# Fitting a nanobody to a charged face of an OB fold

How does a binder grip a surface where charged side chains, which prefer water, lie beside greasy ones that avoid it? That was the problem posed by an OB-fold nucleic acid binding domain-containing protein from a Dehalococcoidia bacterium.

The target sequence was: MNSKLAQFFLVFFLGLSTGADAHHSFSANYQLDQLVEMEGRVSSFVWRNPHCFLYMEVMTDDGEQVTWMLELLNTILATNVGWTANTFSVGDVLEFSGNPARTGAKRLRTTRIYRLADGFSYDITNRGLGGPNQTIGTQGL

The starting nanobody was: QVQLVESGGALVQPGGSLRLSCAASGFTVSSYFMRWYRQAPGKEREWVAGMGSSGGLTSYEDSVKGRFTISRDDARNTVYLQMNSLKPEDTAVYYCNVYKGGEYWGQGTQVTVSS

This is the structural model for those sequences.
């Protein structure tokens, strides 16, 4: 194989590898016209940049347990809405929604979280603002 | 069409009891988290109680624990809030809520606790 051709393919592979792991726009990684709604239990909460993550254990209809990775805000934005590294705990029962990954991986761009135990709520579109005149989630869906 | 209709709100004396109903249509109540909220005059709407889709998982705001009970009747597709030992501070409009592709609320039912 010609050395020029091998170098050209190497540059493309490196670009694809770094691009795949880089923090791209939501539209590049997620199906923003699709919404998935689920419930499950927290198995871990990762407080880190460039994104916080929740790992959720979800029981399928046939009784199998699967793990979903919920992409959340970065730590700066999360702090601004009052979150800390302790906001979610292992075992928390959550209802959640988000845009699924384009790859089909069990990963969401998280749009909404509700915690059963204390009524904690978060909606990325309203940042948890609720009220009679602020119908969370019905606007824009 | 998702629709929630609350009923059962009334004027009651302190120490009294009421049962609120939330008749649901357009979805099955046992498949979703169902919630009660309330809004007192001049205050923001606040969470009161929640019920998960799996049976037996319920939760309550601290000030109503032991006095209020959320339940449902799957055959009637209806969620209830049994309110016992009512206090003047329980005076509010009570709302039923579900999330299904968006937030849905009923029109509310007025509860007034007054001597």
């Amino acid at each position: 194989m010609n050395s020029k051709l091998a170098q050209f393919f190497l540059v493309f592979f490196l670009g694809l590898s770094t691009g795949a792991d880089a923090h791209h726009s939501f539209s590049a990684n997620y199906q923003l016209d699709q919404l998935v709604e689920m419930e499950g239990r927290v198995s871990s909460f990762v407080w880190r940049n460039p994104h916080c993550f929740l790992y959720m254990e979800v029981m399928t209809d046939d009784g199998e347990q699967v793990t979903w990775m919920l992409e959340l805000l970065n730590t700066i934005l999360a702090t601004n809405v009052g979150w800390t590294a302790n906001t979610f705990s292992v075992g928390d029962v959550l209802e959640f929604s988000g845009n699924p990954a384009r790859t089909g991986a069990k990963r969401l761009r998280t749009t909404r979280i509700y915690r059963l135990a204390d009524g904690f709520s978060y909606d990325i579109t309203n940042r948890g603002l609720g009220g009679p005149n602020q119908t969370i989630g019905t606007q824009g869906l | 069409q998702v629709q929630l209709v609350e009923s059962g709100g009334a004027l009651v004396q302190p120490g009294g009891s009421l049962r609120l109903s939330c008749a649901a249509s357009g979805f099955t109540v046992s498949s979703y988290f169902m919630r009660w909220y309330r809004q007192a005059p001049g205050k923001e709407r606040e969470w009161v109680a929640g019920m998960g889709s799996s049976g037996g998982l319920t939760s309550y705001e601290d000030s109503v624990k032991g006095r209020f009970t959320i339940s449902r009747d799957d055959a009637r597709n209806t969620v209830y809030l049994q309110m016992n030992s009512l206090k003047p501070e329980d005076t509010a409009v009570y709302y039923c809520n579900v999330y299904k592709g968006g937030e849905y609320w009923g029109q509310g039912t007025q509860v007034t606790v007054s001597s």

Residues were numbered sequentially along each chain, not by an antibody scheme. All structures and verdicts on binding came from computation, and none was checked by experiment. Each variant was made from the best design so far, the parent sequence, and compared with it.

## 1. L57P

Leu57, in the binder's CDR2, rested against target Leu116. With proline there, predicted affinity was higher, and L57P was kept. Pro57 touched the same leucine in a shifted pose. The contacts did not explain the gain, though proline may have stiffened the loop.

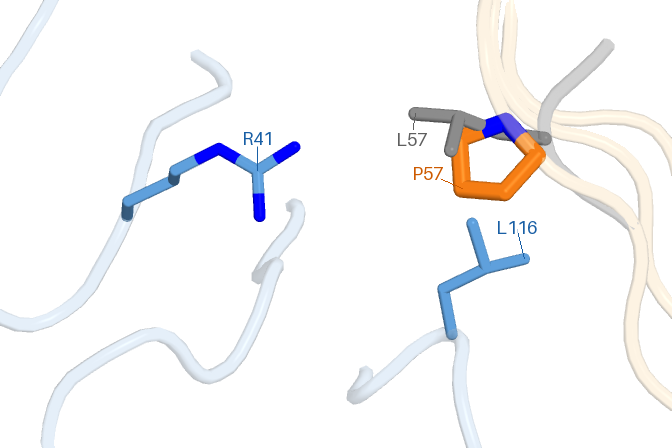
L57P is shown with the old side chain gray, the new one orange, and target Arg41 and Leu116 blue. The close-ups each come from a single predicted structure, whose polar contacts are dashed; the description keeps to bonds found in a majority of the models.

## 2. E103D

This replacement shortened CDR3's Glu103, which formed a salt bridge with target Arg112 near the like charge of target Asp123. The modelled interface deteriorated sharply. Asp103 kept both relationships, but the binder moved, perhaps to accommodate the shorter reach.

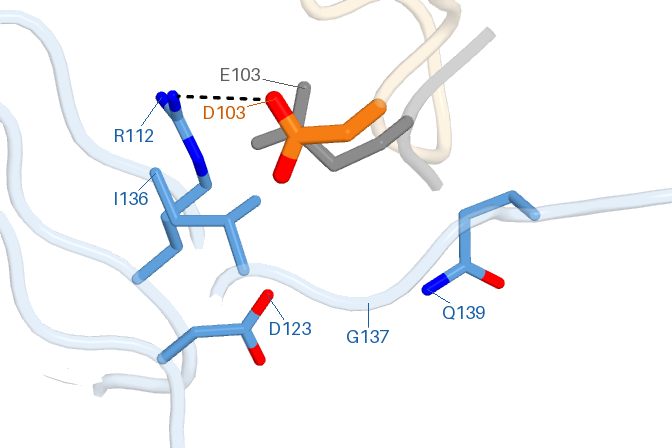
E103D is shown near target Arg112, Asp123 and Gln139.

## 3. E103F

Phenylalanine next replaced the same glutamate, removing the charge that faced target Arg112 and Asp123. The predicted effect was negative. Phe103 lay against Arg112, the pose changed, and binder Tyr99 lost its hydrogen bond to target Ser97. Since aspartate had cost more, geometry probably mattered alongside charge.

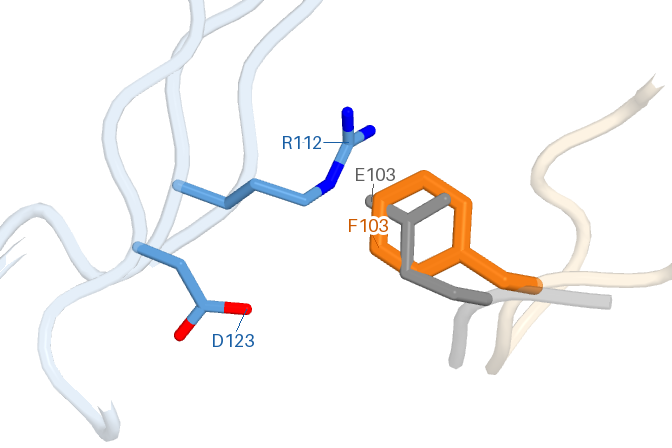
E103F is shown with target Arg112 and Asp123.

## 4. G101T

Gly101 of CDR3, hydrogen-bonded through its backbone to target Glu37, became threonine. Predicted affinity was far lower. Thr101 kept that bond and also engaged Glu37 with its hydroxyl, but the binder shifted and its Tyr99 lost the bond to target Ser97. The loop may have needed glycine's small size or flexibility.

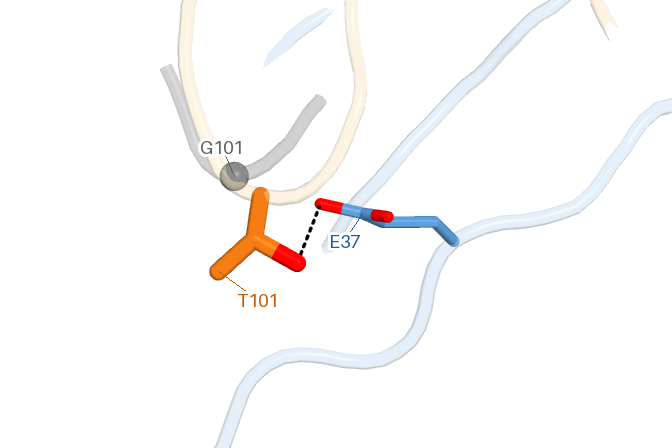
G101T is shown beside target Glu37.

## 5. R35T, P57H, Y99F and E103Q

Before these replacements, binder Arg35 paired with target Glu95 and touched Tyr114, while binder Pro57 met target Leu116. In CDR3, Tyr99 contacted target Glu37, Ser97 and Arg112, and Glu103 paired with that arginine. The combination was computed to be highly unfavorable. No reliable binding arrangement emerged. Removing salt-bridging charges was a plausible cause, but no single replacement could be blamed.

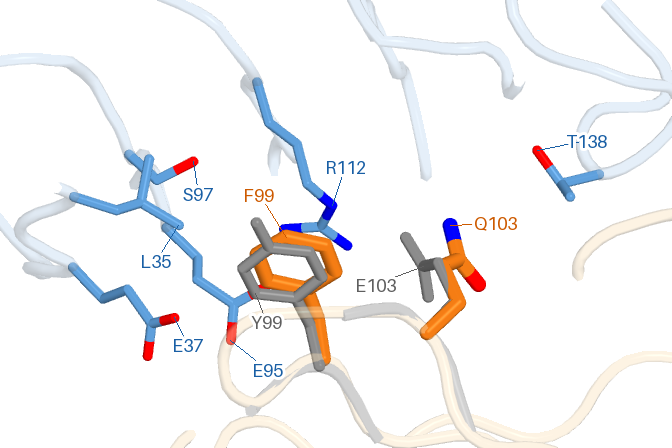
Y99F and E103Q are overlaid on the earlier pose, near target Glu37, Ser97 and Arg112.

## 6. Y32R

Arginine replaced CDR1's Tyr32, which had no lasting contact with the target. The modelled interface improved, and Y32R joined L57P in the parent sequence. Arg32 formed a salt bridge with target Glu37, so a long, positive side chain apparently put an idle position within reach of an acidic strand.

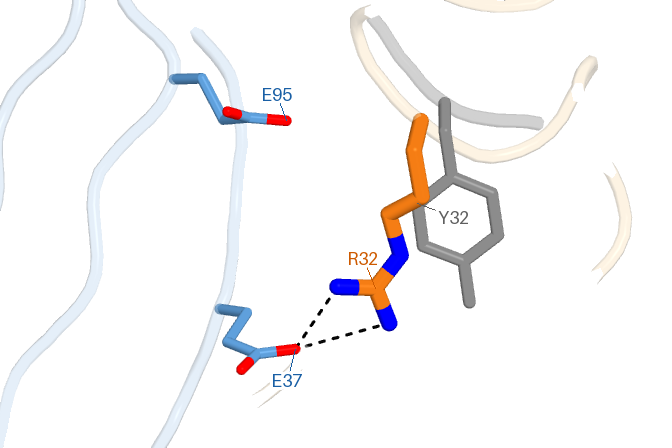
Y32R is shown with target Glu37 and Glu95.

## 7. Y99F

Binder Tyr99 sat against target Glu37, Ser97 and Arg112, hydrogen-bonding to the serine. Removing its hydroxyl left predicted affinity essentially unchanged, and the parent sequence kept tyrosine. Phe99 held the same neighbors without the bond, suggesting that the ring did most of the work.

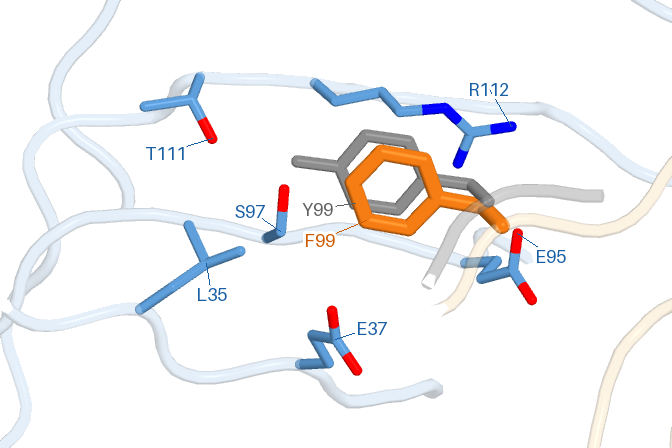
Y99F is shown among target Glu37, Ser97 and Arg112.

## 8. Y99E

Glutamate then replaced that ring, which had spanned target Glu37, Ser97 and Arg112. The variant was inferior by the score. In an altered pose, Glu99 made a salt bridge with Arg112, and binder Arg32 gained one with target Glu95. These ion pairs apparently could not repay the lost aromatic packing.

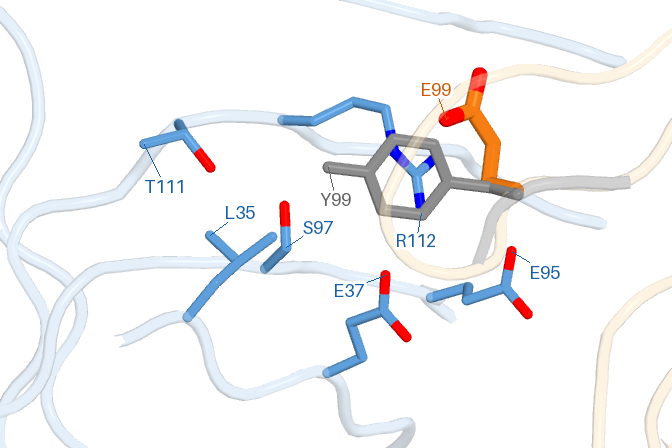
Y99E is shown near target Glu37, Glu95 and Arg112.

## 9. Y99R

The opposite charge was also tried in place of binder Tyr99, beside target Glu37, Ser97 and Arg112. The predicted effect was strongly negative. With the binder repositioned, Arg99 hydrogen-bonded to target Ser121 and lay near the positive Arg112. Repulsion probably compounded the loss of the ring.

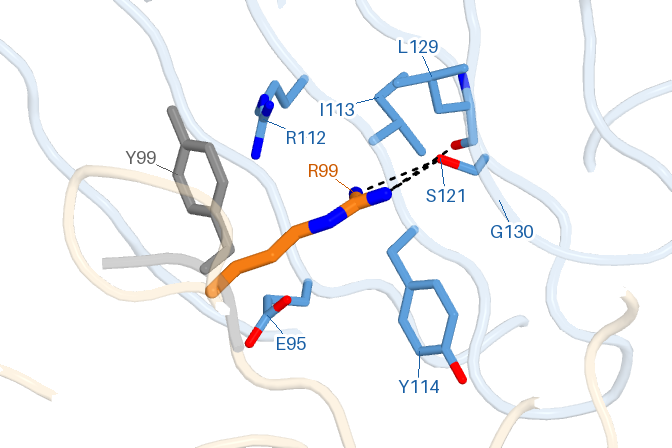
Y99R is shown with target Arg112, Tyr114 and Ser121.

## 10. F33K

Phe33 in CDR1 nestled among target Glu39, Val93, Leu94, Glu95, Tyr114 and Leu116, its backbone hydrogen-bonded to Glu95. With lysine there, predicted affinity was much lower. The binder could not be placed with confidence. Despite the nearby glutamates, this partly hydrophobic patch probably resisted burying a charge.

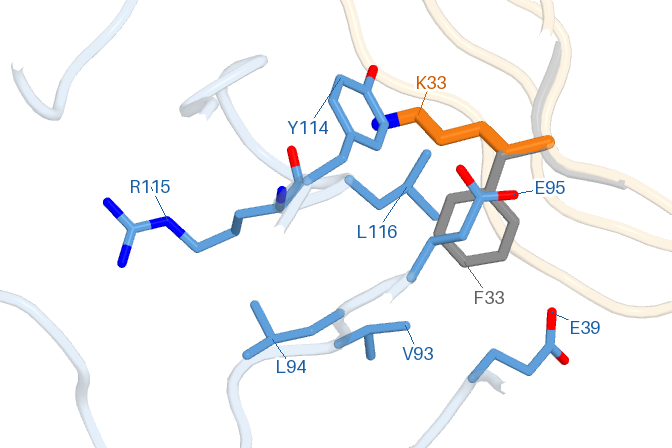
F33K is overlaid on the earlier pose, among target Glu39, Val93, Glu95 and Leu116.

## 11. F33Y

Tyrosine added just a hydroxyl to binder Phe33, in the same patch around target Val93 and Leu94. This was computed to be very unfavorable. Tyr33 hydrogen-bonded to target Glu39, but the pose moved, and it lost Val93, Leu94 and the backbone bond to target Glu95. Satisfying the hydroxyl may have pulled the ring out of place.

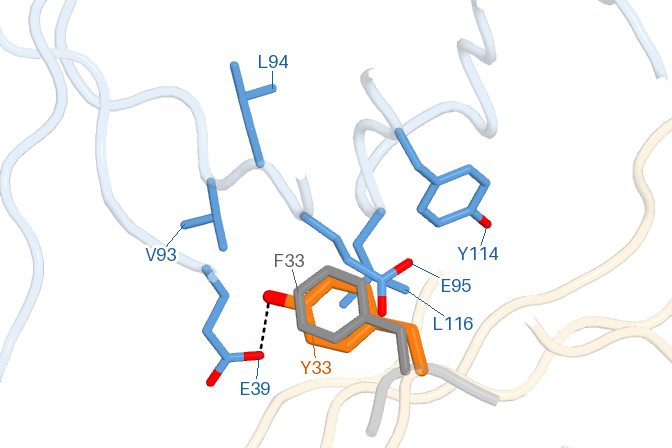
F33Y is shown with target Glu39, Val93, Leu94 and Glu95.

## 12. R32Y, F33Y, S54T and P57D

In the parent sequence, Arg32 paired with target Glu37, Phe33 filled the hydrophobic patch, Ser54 had no steady partner, and Pro57 touched target Leu116. When all four changed, the modelled interface deteriorated severely, leaving no trustworthy pose. Earlier variants made R32Y and F33Y likely contributors, while the CDR2 replacements could not be judged separately.

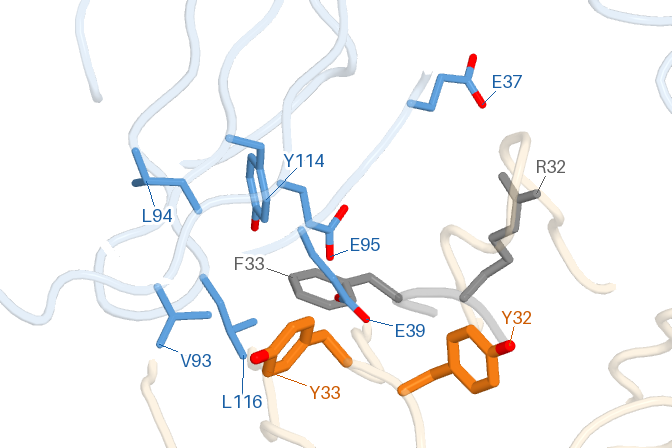
F33Y and R32Y are shown near target Glu37, Glu39 and Glu95.

## 13. R35W, G52Y, S53A and G101L

Binder Arg35 contacted target Glu95 and Tyr114, and binder Gly52 grazed target Leu116. The binder's Ser53 and Gly101 hydrogen-bonded to target Glu39 and Glu37, respectively. Replacing them together gave a variant far inferior by the score. Its placement was uncertain, so crowding at the former glycines and lost polar contacts remained only possible explanations.

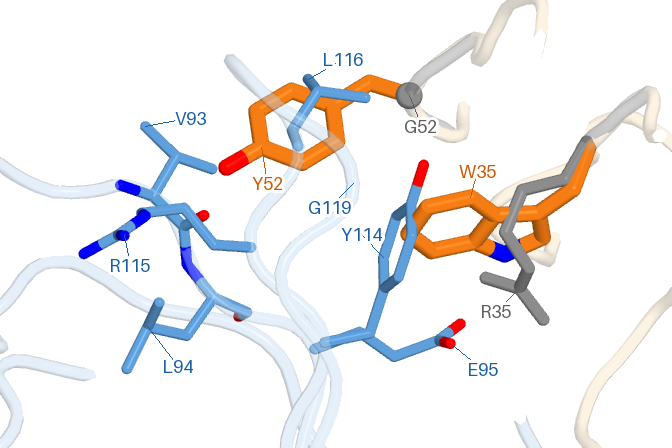
G52Y and R35W are overlaid on the earlier pose, near target Glu95, Tyr114 and Leu116.

## 14. F33V

Valine offered a smaller nonpolar substitute for binder Phe33, which covered the patch from target Val93 to Tyr114. Predicted affinity was lower, though the penalty was milder than with lysine or tyrosine. Val33 touched target Glu95, Tyr114 and Leu116 but no longer Glu39, Val93 or Leu94. Its chemistry seemed suitable and its reach too short.

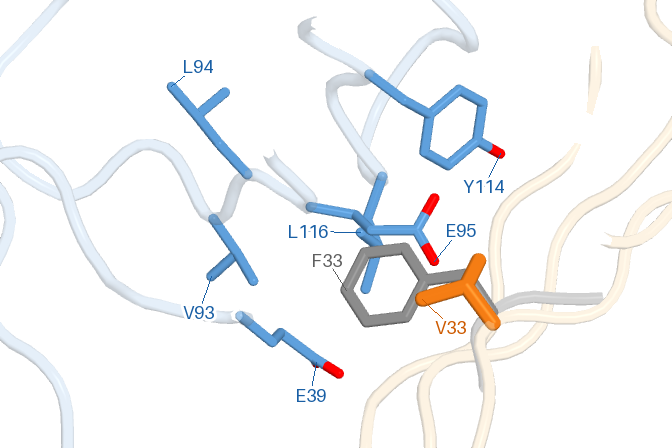
F33V is shown among target Val93, Glu95, Tyr114 and Leu116.

## 15. M51V

Met51 of CDR2, which only brushed target Leu116, became valine. The predicted effect was neutral, and methionine stayed. Val51 made equally marginal contact, suggesting that this position contributed little to the interface.

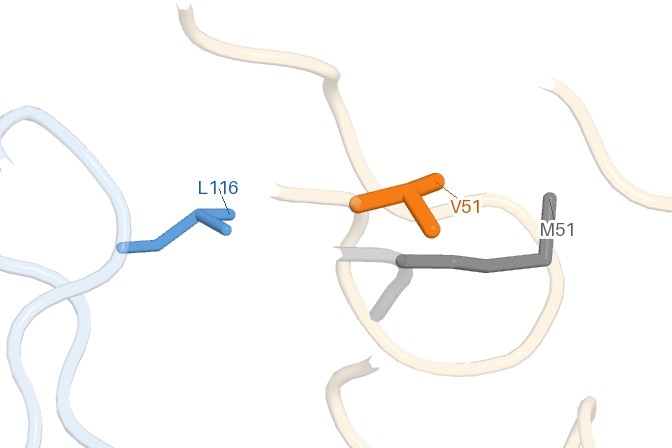
M51V is shown beside target Leu116.

## 16. F33M, P57D, Y99F and G102D

On the binder, Phe33 occupied the hydrophobic patch, Pro57 met target Leu116, Tyr99 lay against target Glu37, Ser97 and Arg112, and CDR3's Gly102 had no stable contact. The four replacements together were computed to be favorable, and all were kept.

In a shifted pose, Met33 touched target Glu39, Glu95, Tyr114 and Leu116. Asp57 retained Leu116 and formed a salt bridge with target Arg41, despite the nearby negative Glu39. Phe99 rested on Glu37 and Arg112, while Asp102 found no steady partner. Binder Ser53 also gained a backbone hydrogen bond to Glu39. The new salt bridge and methionine's flexibility may have helped, but the gain could be credited only to the set.

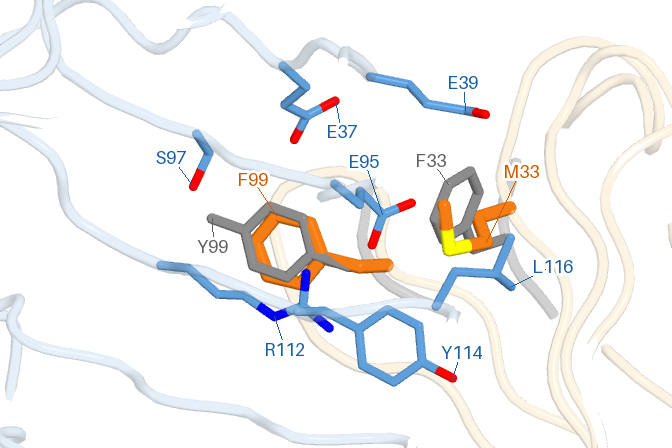
F33M and Y99F are shown with target Glu37, Glu39, Arg112 and Tyr114.

## What the predictions favored

Variant 16 was the best overall, with far higher predicted affinity than the starting nanobody, from which it differed by Y32R, F33M, L57D, Y99F and G102D.

Its sequence was: QVQLVESGGALVQPGGSLRLSCAASGFTVSSRMMRWYRQAPGKEREWVAGMGSSGGDTSYEDSVKGRFTISRDDARNTVYLQMNSLKPEDTAVYYCNVFKGDEYWGQGTQVTVSS

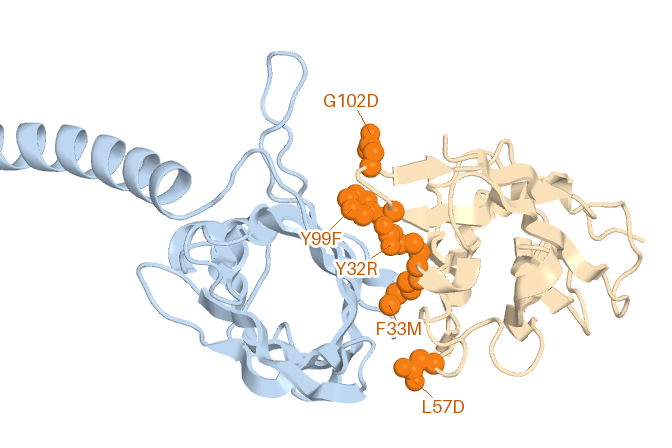
The final complex is shown with the target pale blue, the binder pale orange, and side chains that differ from the start as orange spheres.

The predictions favored a nonpolar center surrounded by well-placed charges. Binder position 33 suited a sizable hydrophobic side chain, either phenylalanine or, in the final combination, methionine, and position 99 suited an aromatic ring. Around them, binder Arg32, Arg35, Asp57 and Glu103 paired with target Glu37, Glu95, Arg41 and Arg112, respectively. Binder Trp47, Ser53, Ser59 and Gly101 supplied hydrogen bonds to target Tyr114, Glu39, Leu116 and Glu37, in that order.

The same predictions argued against a polar or small side chain at binder position 33, either charge at 99, a shorter acid or a ring at 103, and added bulk at 101. A new hydrogen bond or salt bridge was no guarantee of higher predicted affinity, especially when it came at the expense of existing packing.